# Tuning a nanobody against auxin-binding protein

The target was auxin-binding protein from Pseudomonadota: MEFSKIVKLQITIIFLFIAELTYSQGQSLASSSCDYAISFISELDPIEINRMHSWVINVKTKAGIPVEGATIRLEGGMPEHDHGLPTNPRMTAELGSGNYRIEGIRFHMGGTWEIKTTITIKENRDICTIPLEL

The starting nanobody, numbered sequentially rather than by an antibody scheme, was: QVQLVESGGGLVRTGGSLRLSCAASGSSNSLYSAKWYRQAPGLQREWIATIKIFGRTQYASSVEGRFTGSRENEETVYLYLNNLEPEDTAVYYCEVRFLFSPVSYWGQGTQVTVSS

Predicted complex (target, then binder):
């Protein structure tokens, strides 16, 4: 019976197309070294060098519960260049559902970045790192 | 399930003002964008304003300087209609998208009628 061969071929093709399509949404990165699940959306998609723009950072607990009342500080570094972002990004809004708007982001060069996200709730601090390749 | 309700329409005289509201409920996330459209009888739907989480509110040239869009909170936006003219008579619609979602939601519309 040749029906089983046809079904296997169709399943393989669907997996390949699904994998390509799933990368078209906003970026979502989590640091395993911190207590939170972090994701973000950039105003620019793709991110363009030397374009001032904003991000929304989403903060959830590892159980998926939105984190409210945080202060977010965003700093950048390039491991290969010993310098950070040319700007001083700042949190300008808490948007609800664990969403925080960060304005004043500009990347002055391409390459490997580590985006250090400091999350402060009352007196508790945690640092979650977002790797970024531009 | 998400419900989207436009409100604030009505009958007003030329030169009058109205505040339209677009309120979302049942969403698990905050508004990313709200776009206002209008459709007069016998005409195609016309984009008039976009309120986004990023950047400044954008307006069609036909309403710029008279209409003002603003975000009230994570689920509600307003459109202030000032110096209304009979040509502004239409059903006004709101299209919203939420953060981290590609899906758009539309309301049923609210009627604005401007009399001379």
């Amino acid at each position: 019976m040749e029906f089983s061969k046809i079904v296997k071929l169709q399943i393989t093709i669907i997996f390949l197309f699904i994998a390509e399509l799933t990368y078209s949404q906003g970026q979502s990165l989590a640091s395993s070294s911190c207590d939170y699940a972090i994701s973000f959306i950039s105003e620019l998609d793709p991110i363009e060098i030397n374009r001032m723009h904003s991000w929304v950072i989403n903060v959830k607990t590892k159980a998926g519960i939105p984190v409210e009342g945080a202060t977010i500080r965003l700093e950048g570094g390039m491991p290969e260049h010993d310098h950070g972002l040319p700007t001083n990004p700042r949190m300008t809004a808490e948007l609800g559902s664990g969403n925080y708007r960060i304005e004043g982001i500009r990347f002055h060069m391409g390459g490997t970045w580590e985006i250090k996200t400091t999350i402060t709730i009352k007196e508790n601090r945690d640092i979650c790192t977002i790797p970024l390749e531009l | 399930q998400v419900q989207l309700v436009e409100s604030g329409g009505g009958l007003v005289r030329t030169g009058g003002s109205l505040r339209l509201s677009c309120a979302a409920s049942g969403s698990s996330n905050s508004l990313y964008s709200a776009k206002w459209y209008r459709q007069a009888p016998g005409l195609q739907r016309e984009w008039i304003a976009t309120i986004k989480i990023f950047g400044r509110t954008q307006y069609a040239s036909s309403v710029e300087g008279r209409f003002t869009g603003s975000r009230e909170n994570e689920e509600t936006v307003y459109l202030y209609l000032n110096n209304l003219e009979p040509e502004d008579t239409a059903v006004y619609y709101c299209e919203v998208r939420f953060l981290f979602s590609p899906v758009s939601y539309w309301g049923q519309g609210t009627q604005v009628t401007v009399s001379s």

Every structure and binding outcome here was predicted by computer, not measured.

## Round 1: Ser28→Thr + Phe54→Trp + Phe100→Tyr

The binder's Ser28, in CDR1, grazed target Ser97. Phe54 in CDR2 lay against target Ser42, Glu43, Ser54, Trp55 and Val56, and Phe100 in CDR3 against target Phe40, Ile41 and Asn58.

Modeling suggested that these mutations greatly loosened binding, so the starting design remained the baseline. No reliable pose emerged. Either enlarged ring may have fitted poorly against the target's strands.

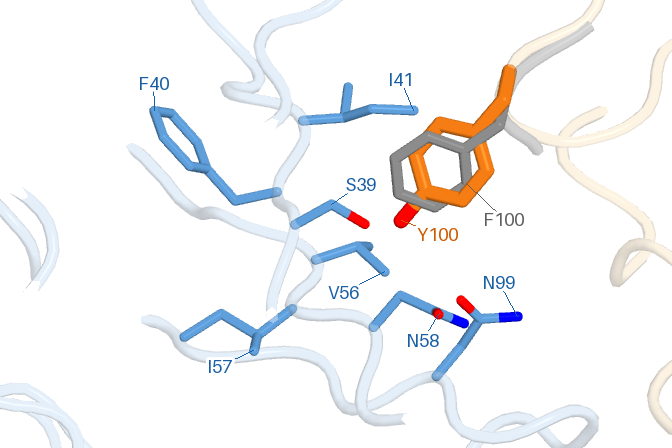
Phe100→Tyr is overlaid on the baseline pose, with the old side chain gray, the new one orange, and target residues including Phe40, Ile41 and Asn58 blue. Throughout, dashed lines are the polar contacts of just the one model drawn; the text counts only contacts that most of the models share.

## Round 2: Ser28→Gln + Ser30→Asp + Phe100→Ile

The binder's Ser28 and Phe100 changed again, along with CDR1's Ser30, which hydrogen-bonded to the backbone of target Leu95 and Gly96.

The combination was predicted to reduce affinity sharply and was dropped. It could not be placed with confidence. Branched isoleucine may be a poor substitute for a flat ring, and aspartate cannot donate a side-chain hydrogen bond as serine can.

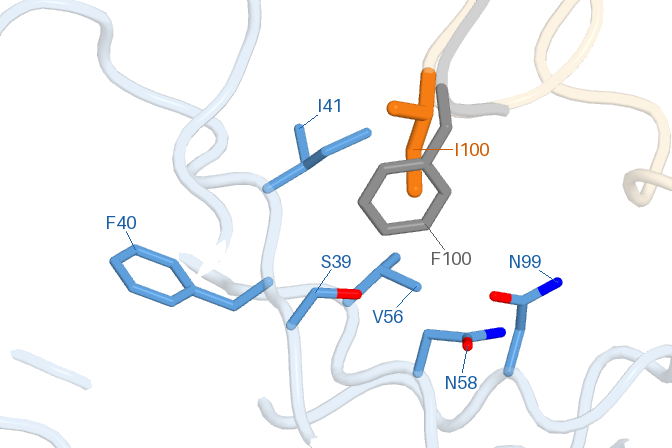
Phe100→Ile is overlaid on the baseline pose beside target Phe40, Ile41 and Asn58.

## Round 3: Ser33→Phe + Lys52→Gly

Neither Ser33 in CDR1 nor Lys52 in CDR2 had steady contact with the target. With both altered, the binder's predicted grip stayed about the same, and the baseline was retained.

The pose shifted, with Gly52 brushing target Arg101. Binder Ser30 and Phe54 gained hydrogen bonds to target Asn99 and Ser54, respectively, and binder Arg56 formed a salt bridge with target Glu43. CDR3 lost packing against target Phe40, Val56 and Asn99, which may have canceled those gains.

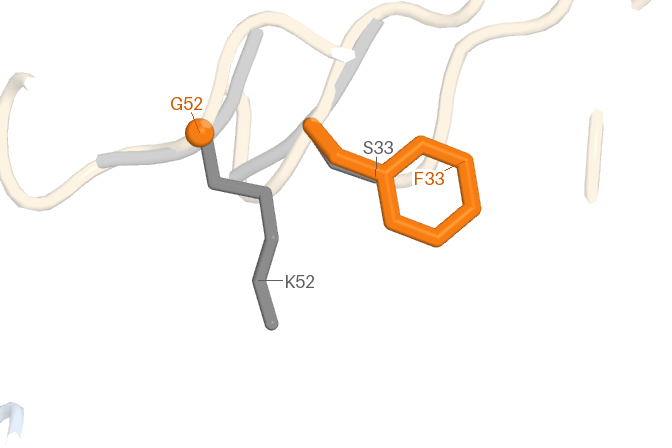
Lys52→Gly + Ser33→Phe are shown with the old binder overlaid on the new pose.

## Round 4: Ser30→Thr + Arg56→Leu

Binder Ser30 bonded to the backbone of target Leu95 and Gly96, while CDR2's Arg56 had no steady partner. The variant was predicted to outperform the baseline and replaced it.

Thr30 kept the bond to target Leu95, and Leu56 lightly touched target Glu43. Binder Ser28 and Asn29 engaged target Ser97, and binder Tyr32 settled against target Ile41, though some packing on target Leu95 and Val56 disappeared. A better-seated CDR1 may explain the gain, but neither mutation was tested alone.

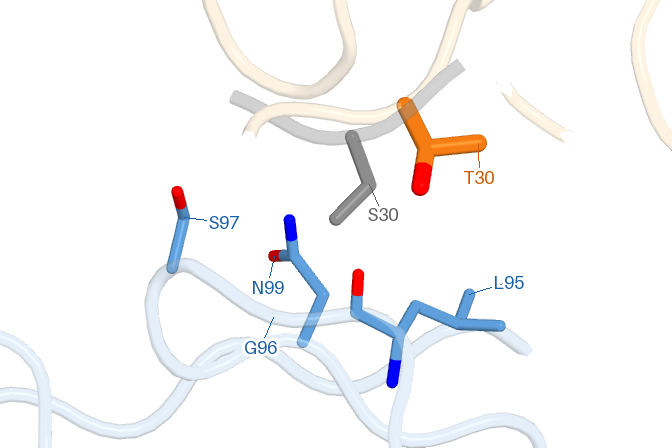
Ser30→Thr is shown with target Leu95, Gly96, Ser97 and Asn99.

## Round 5: Ser28→Asp + Thr30→Arg + Arg97→Tyr

The binder's Ser28, Thr30 and CDR3 residue Arg97 hydrogen-bonded to target Ser97, the Leu95 backbone and Ser24, respectively.

This form was predicted to grip far less tightly and was discarded. It gave no dependable pose, so the cause is uncertain, but new charge and bulk in CDR1 may have suited the neighboring target surface poorly.

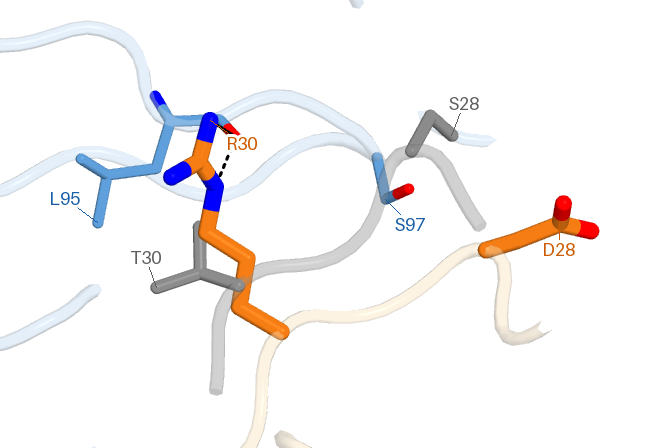
Thr30→Arg + Ser28→Asp are shown with target Leu95 and Ser97.

## Round 6: Tyr32→His + Arg97→Ala

Tyr32 in CDR1 rested against target Gln25 and Ile41 and hydrogen-bonded to the Gln25 backbone. Binder Arg97 bonded to target Ser24.

The modeled complex suggested looser binding, so the baseline stood. His32 kept the packing, but those hydrogen bonds vanished. Binder Ala97, Ser33 and Pro102 all gained contact with target Tyr23, apparently without compensating. The smaller, more polar histidine may have covered target Ile41 less well.

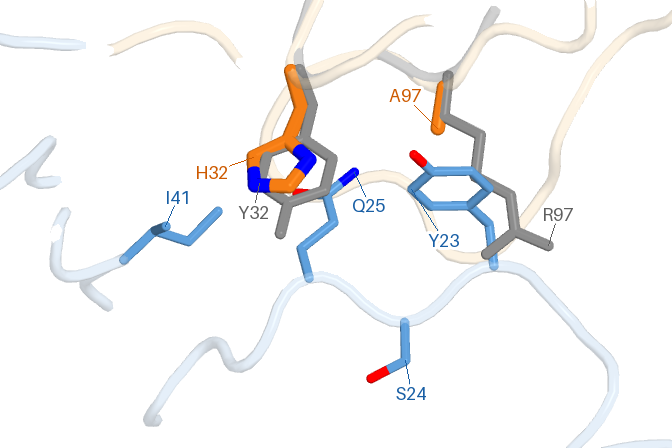
Tyr32→His + Arg97→Ala are shown with target Tyr23, Ser24, Gln25 and Ile41.

## Round 7: Ser28→Asn + Phe100→Ser

Binder Ser28 hydrogen-bonded to target Ser97. Binder Phe100 now spanned target Gln27, Ser39, Phe40, Ile41, Val56, Asn58 and Asn99, with a backbone hydrogen bond to Gln25.

The pair was computed to be strongly affinity-reducing and was set aside. No convincing pose was found. Small, polar serine probably could not cover the partly hydrophobic patch beneath the ring.

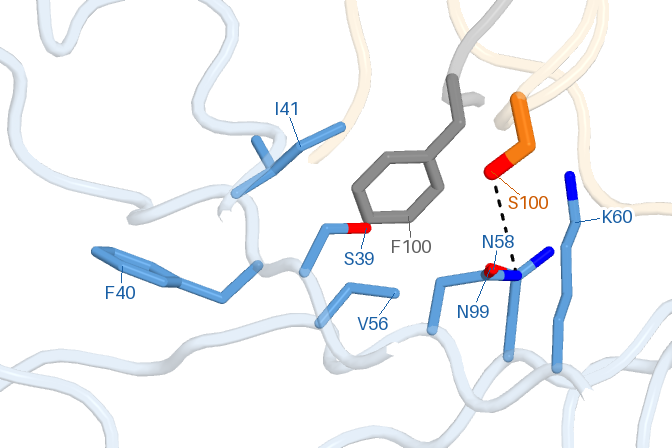
Phe100→Ser is shown with target Phe40, Ile41, Val56 and Asn58.

## Round 8: Arg97→Thr + Phe98→His

In CDR3, Arg97 bonded to target Ser24, and the Phe98 backbone to target Gln25. Altering both tightened the predicted grip, giving a new baseline.

Thr97 only skimmed target Gln25, while His98 preserved the backbone bond, which needs no particular side chain. Neighboring binder Leu99 gained packing against target Val56 and Leu95. The benefit may therefore have been indirect, with the loop settling to bury more hydrophobic surface.

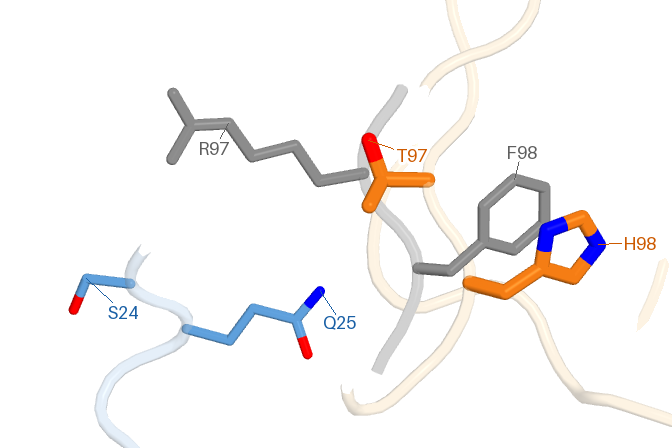
Arg97→Thr + Phe98→His are shown with target Ser24 and Gln25.

## Round 9: Asn29→Gln + Phe100→Tyr

Asn29 in CDR1 leaned on target Ser97 and hydrogen-bonded to target Asn99. Binder Phe100 still covered the patch around target Phe40 and Ile41.

The variant performed far worse than the baseline in the prediction and was not kept. As in round 1, a design with Tyr100 had no trustworthy pose, hinting that the added hydroxyl was hard to accommodate. The longer Gln29 could also have contributed.

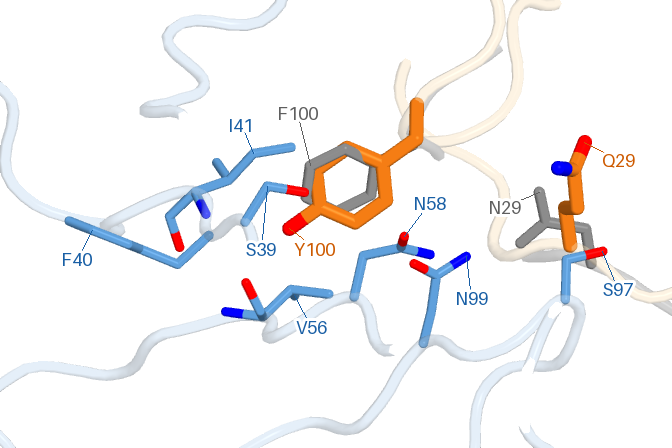
Phe100→Tyr + Asn29→Gln are overlaid on the baseline pose near target Phe40, Ile41, Ser97 and Asn99.

## Round 10: Tyr32→Asp + Thr97→Ile + Phe100→Leu

Binder Tyr32 lay against target Gln25 and Ile41, binder Thr97 grazed that same glutamine, and Phe100 occupied its usual patch.

This form was expected to hold the target much less tightly and was rejected. Its placement was unresolved. Removing the aromatic rings around target Ile41, and putting a charge near that hydrophobic side chain, plausibly undermined the packing.

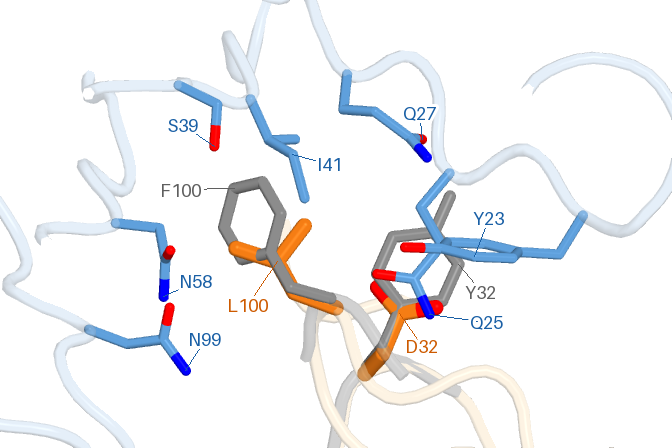
Phe100→Leu + Tyr32→Asp are overlaid on the baseline pose near target Gln25, Ile41 and Asn58.

## Round 11: Ser28→Thr + Ser33→Thr + Lys52→Gly

Binder Ser28 made only glancing contact with target Leu95, Gly96 and Ser97. Binder Ser33 and Lys52 had no steady partners.

The modeled complex pointed to tighter binding, and this variant became the baseline. Thr28 and Thr33 made no lasting contact, and Gly52 just reached target Glu43. The pose shifted, costing CDR1 its hydrogen bonds to target Leu95 and Asn99. In exchange, binder Leu31 and Phe54 packed against target Leu95 and Arg101, respectively, and the binder's Leu56 backbone bonded to target Glu43.

Removing the long lysine may have let CDR2 approach more closely. However, Lys52→Gly brought no predicted gain in round 3, so any benefit seemed to depend on the surrounding sequence.

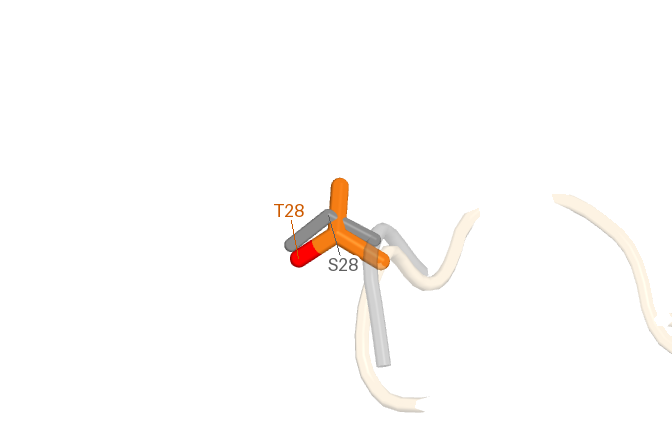
Ser28→Thr is shown with the old binder overlaid on the new pose.

## Round 12: Thr30→Ser + Pro102→Ser

Neither Thr30 in CDR1 nor Pro102 in CDR3 now touched the target consistently. The pair was predicted to be roughly affinity-neutral, leaving the baseline in place. The serines made no steady contact either, which probably explains the small effect.

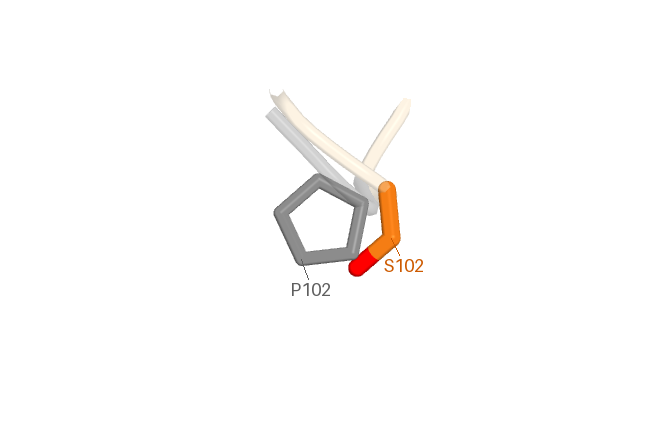
Pro102→Ser is shown in close-up.

## Round 13: Leu56→Lys + Leu99→Ser + Phe100→Ser

Besides its backbone bond, binder Leu56 nestled against target Glu43, Leu44 and His53. In CDR3, Leu99 touched target Ile41, Val56 and Asn99, and Phe100 touched target Ser39, Phe40, Ile41 and Asn58.

These mutations greatly loosened the predicted grip and were not carried forward. No reliable complex emerged, likely because so much hydrophobic packing surface had been traded for polar or charged groups.

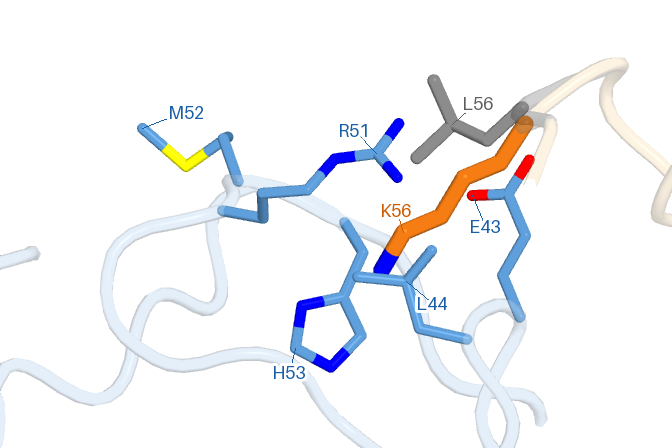
Leu56→Lys is overlaid on the baseline pose beside target Glu43, Leu44 and His53.

## Round 14: Gly52→Ala + Leu56→Ile + Leu99→Phe

Binder Gly52 brushed target Glu43, while binder Leu56 and Leu99 sat against the patches around target Leu44 and Ile41, respectively.

The variant was predicted to fare far worse than the baseline and was dropped. Its pose was uncertain. All the replacements were nonpolar, suggesting that size and branching mattered as well as hydrophobicity.

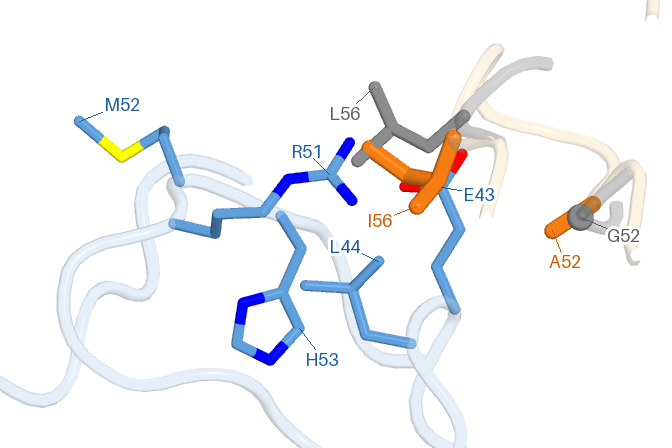
Leu56→Ile + Gly52→Ala are overlaid on the baseline pose near target Glu43, Leu44 and His53.

## Round 15: Thr33→Val + Phe100→Gln

Binder Thr33 had no steady contact, while binder Phe100 covered target Ser39, Phe40, Ile41 and Asn58. This form was computed to grip far less tightly, and the baseline held.

In a shifted pose, Val33 reached target Ile41, but Gln100 retained only target Asn58. The binder gained contacts with target Asp45, while its Leu56 lost the backbone bond to target Glu43. Polar glutamine probably could not replace the ring's packing.

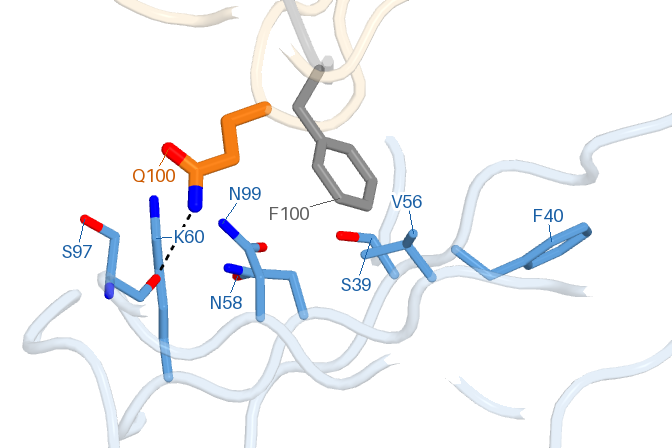
Phe100→Gln is shown with target Ser39, Phe40, Val56 and Asn58.

## The final design and what the target wants

The best design came from round 11: QVQLVESGGGLVRTGGSLRLSCAASGSTNTLYTAKWYRQAPGLQREWIATIGIFGLTQYASSVEGRFTGSRENEETVYLYLNNLEPEDTAVYYCEVTHLFSPVSYWGQGTQVTVSS

It carried Ser28→Thr + Ser30→Thr + Ser33→Thr + Lys52→Gly + Arg56→Leu + Arg97→Thr + Phe98→His. It was predicted to bind far better than the start, with a confidently modeled interface.

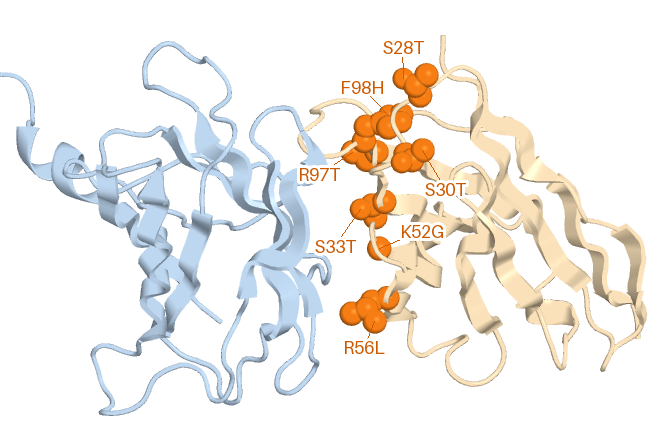
The final complex is shown with the target pale blue, the binder pale orange and the mutated side chains as orange spheres.

The predictions favored an interface carried by CDR2 and CDR3. In CDR3, that meant an aliphatic Leu99 and an aromatic Phe100 over the strands around target Ile41. In CDR2, it meant Phe54 against target Val56 and Arg101, Leu56 against target Leu44 and His53, and a tiny Gly52 nearby. CDR1 added hydrophobic Leu31 against target Leu95.

Polar contacts completed the modeled fit. The backbone of binder residues 54 to 56 hydrogen-bonded to target Glu43, and that of binder Thr57 to target Arg51. Binder Gln58 bonded to target Glu48 and the backbone of Asp45 and Pro46.

Above all, the predictions favored keeping the binder's Phe100: every variant replacing it fared far worse, although each also carried other mutations. They likewise disfavored combinations that made binder Leu56 and Leu99 polar, changed their shape, or replaced binder Tyr32. The predicted gains came from changing residues around the hydrophobic anchors while leaving those anchors intact.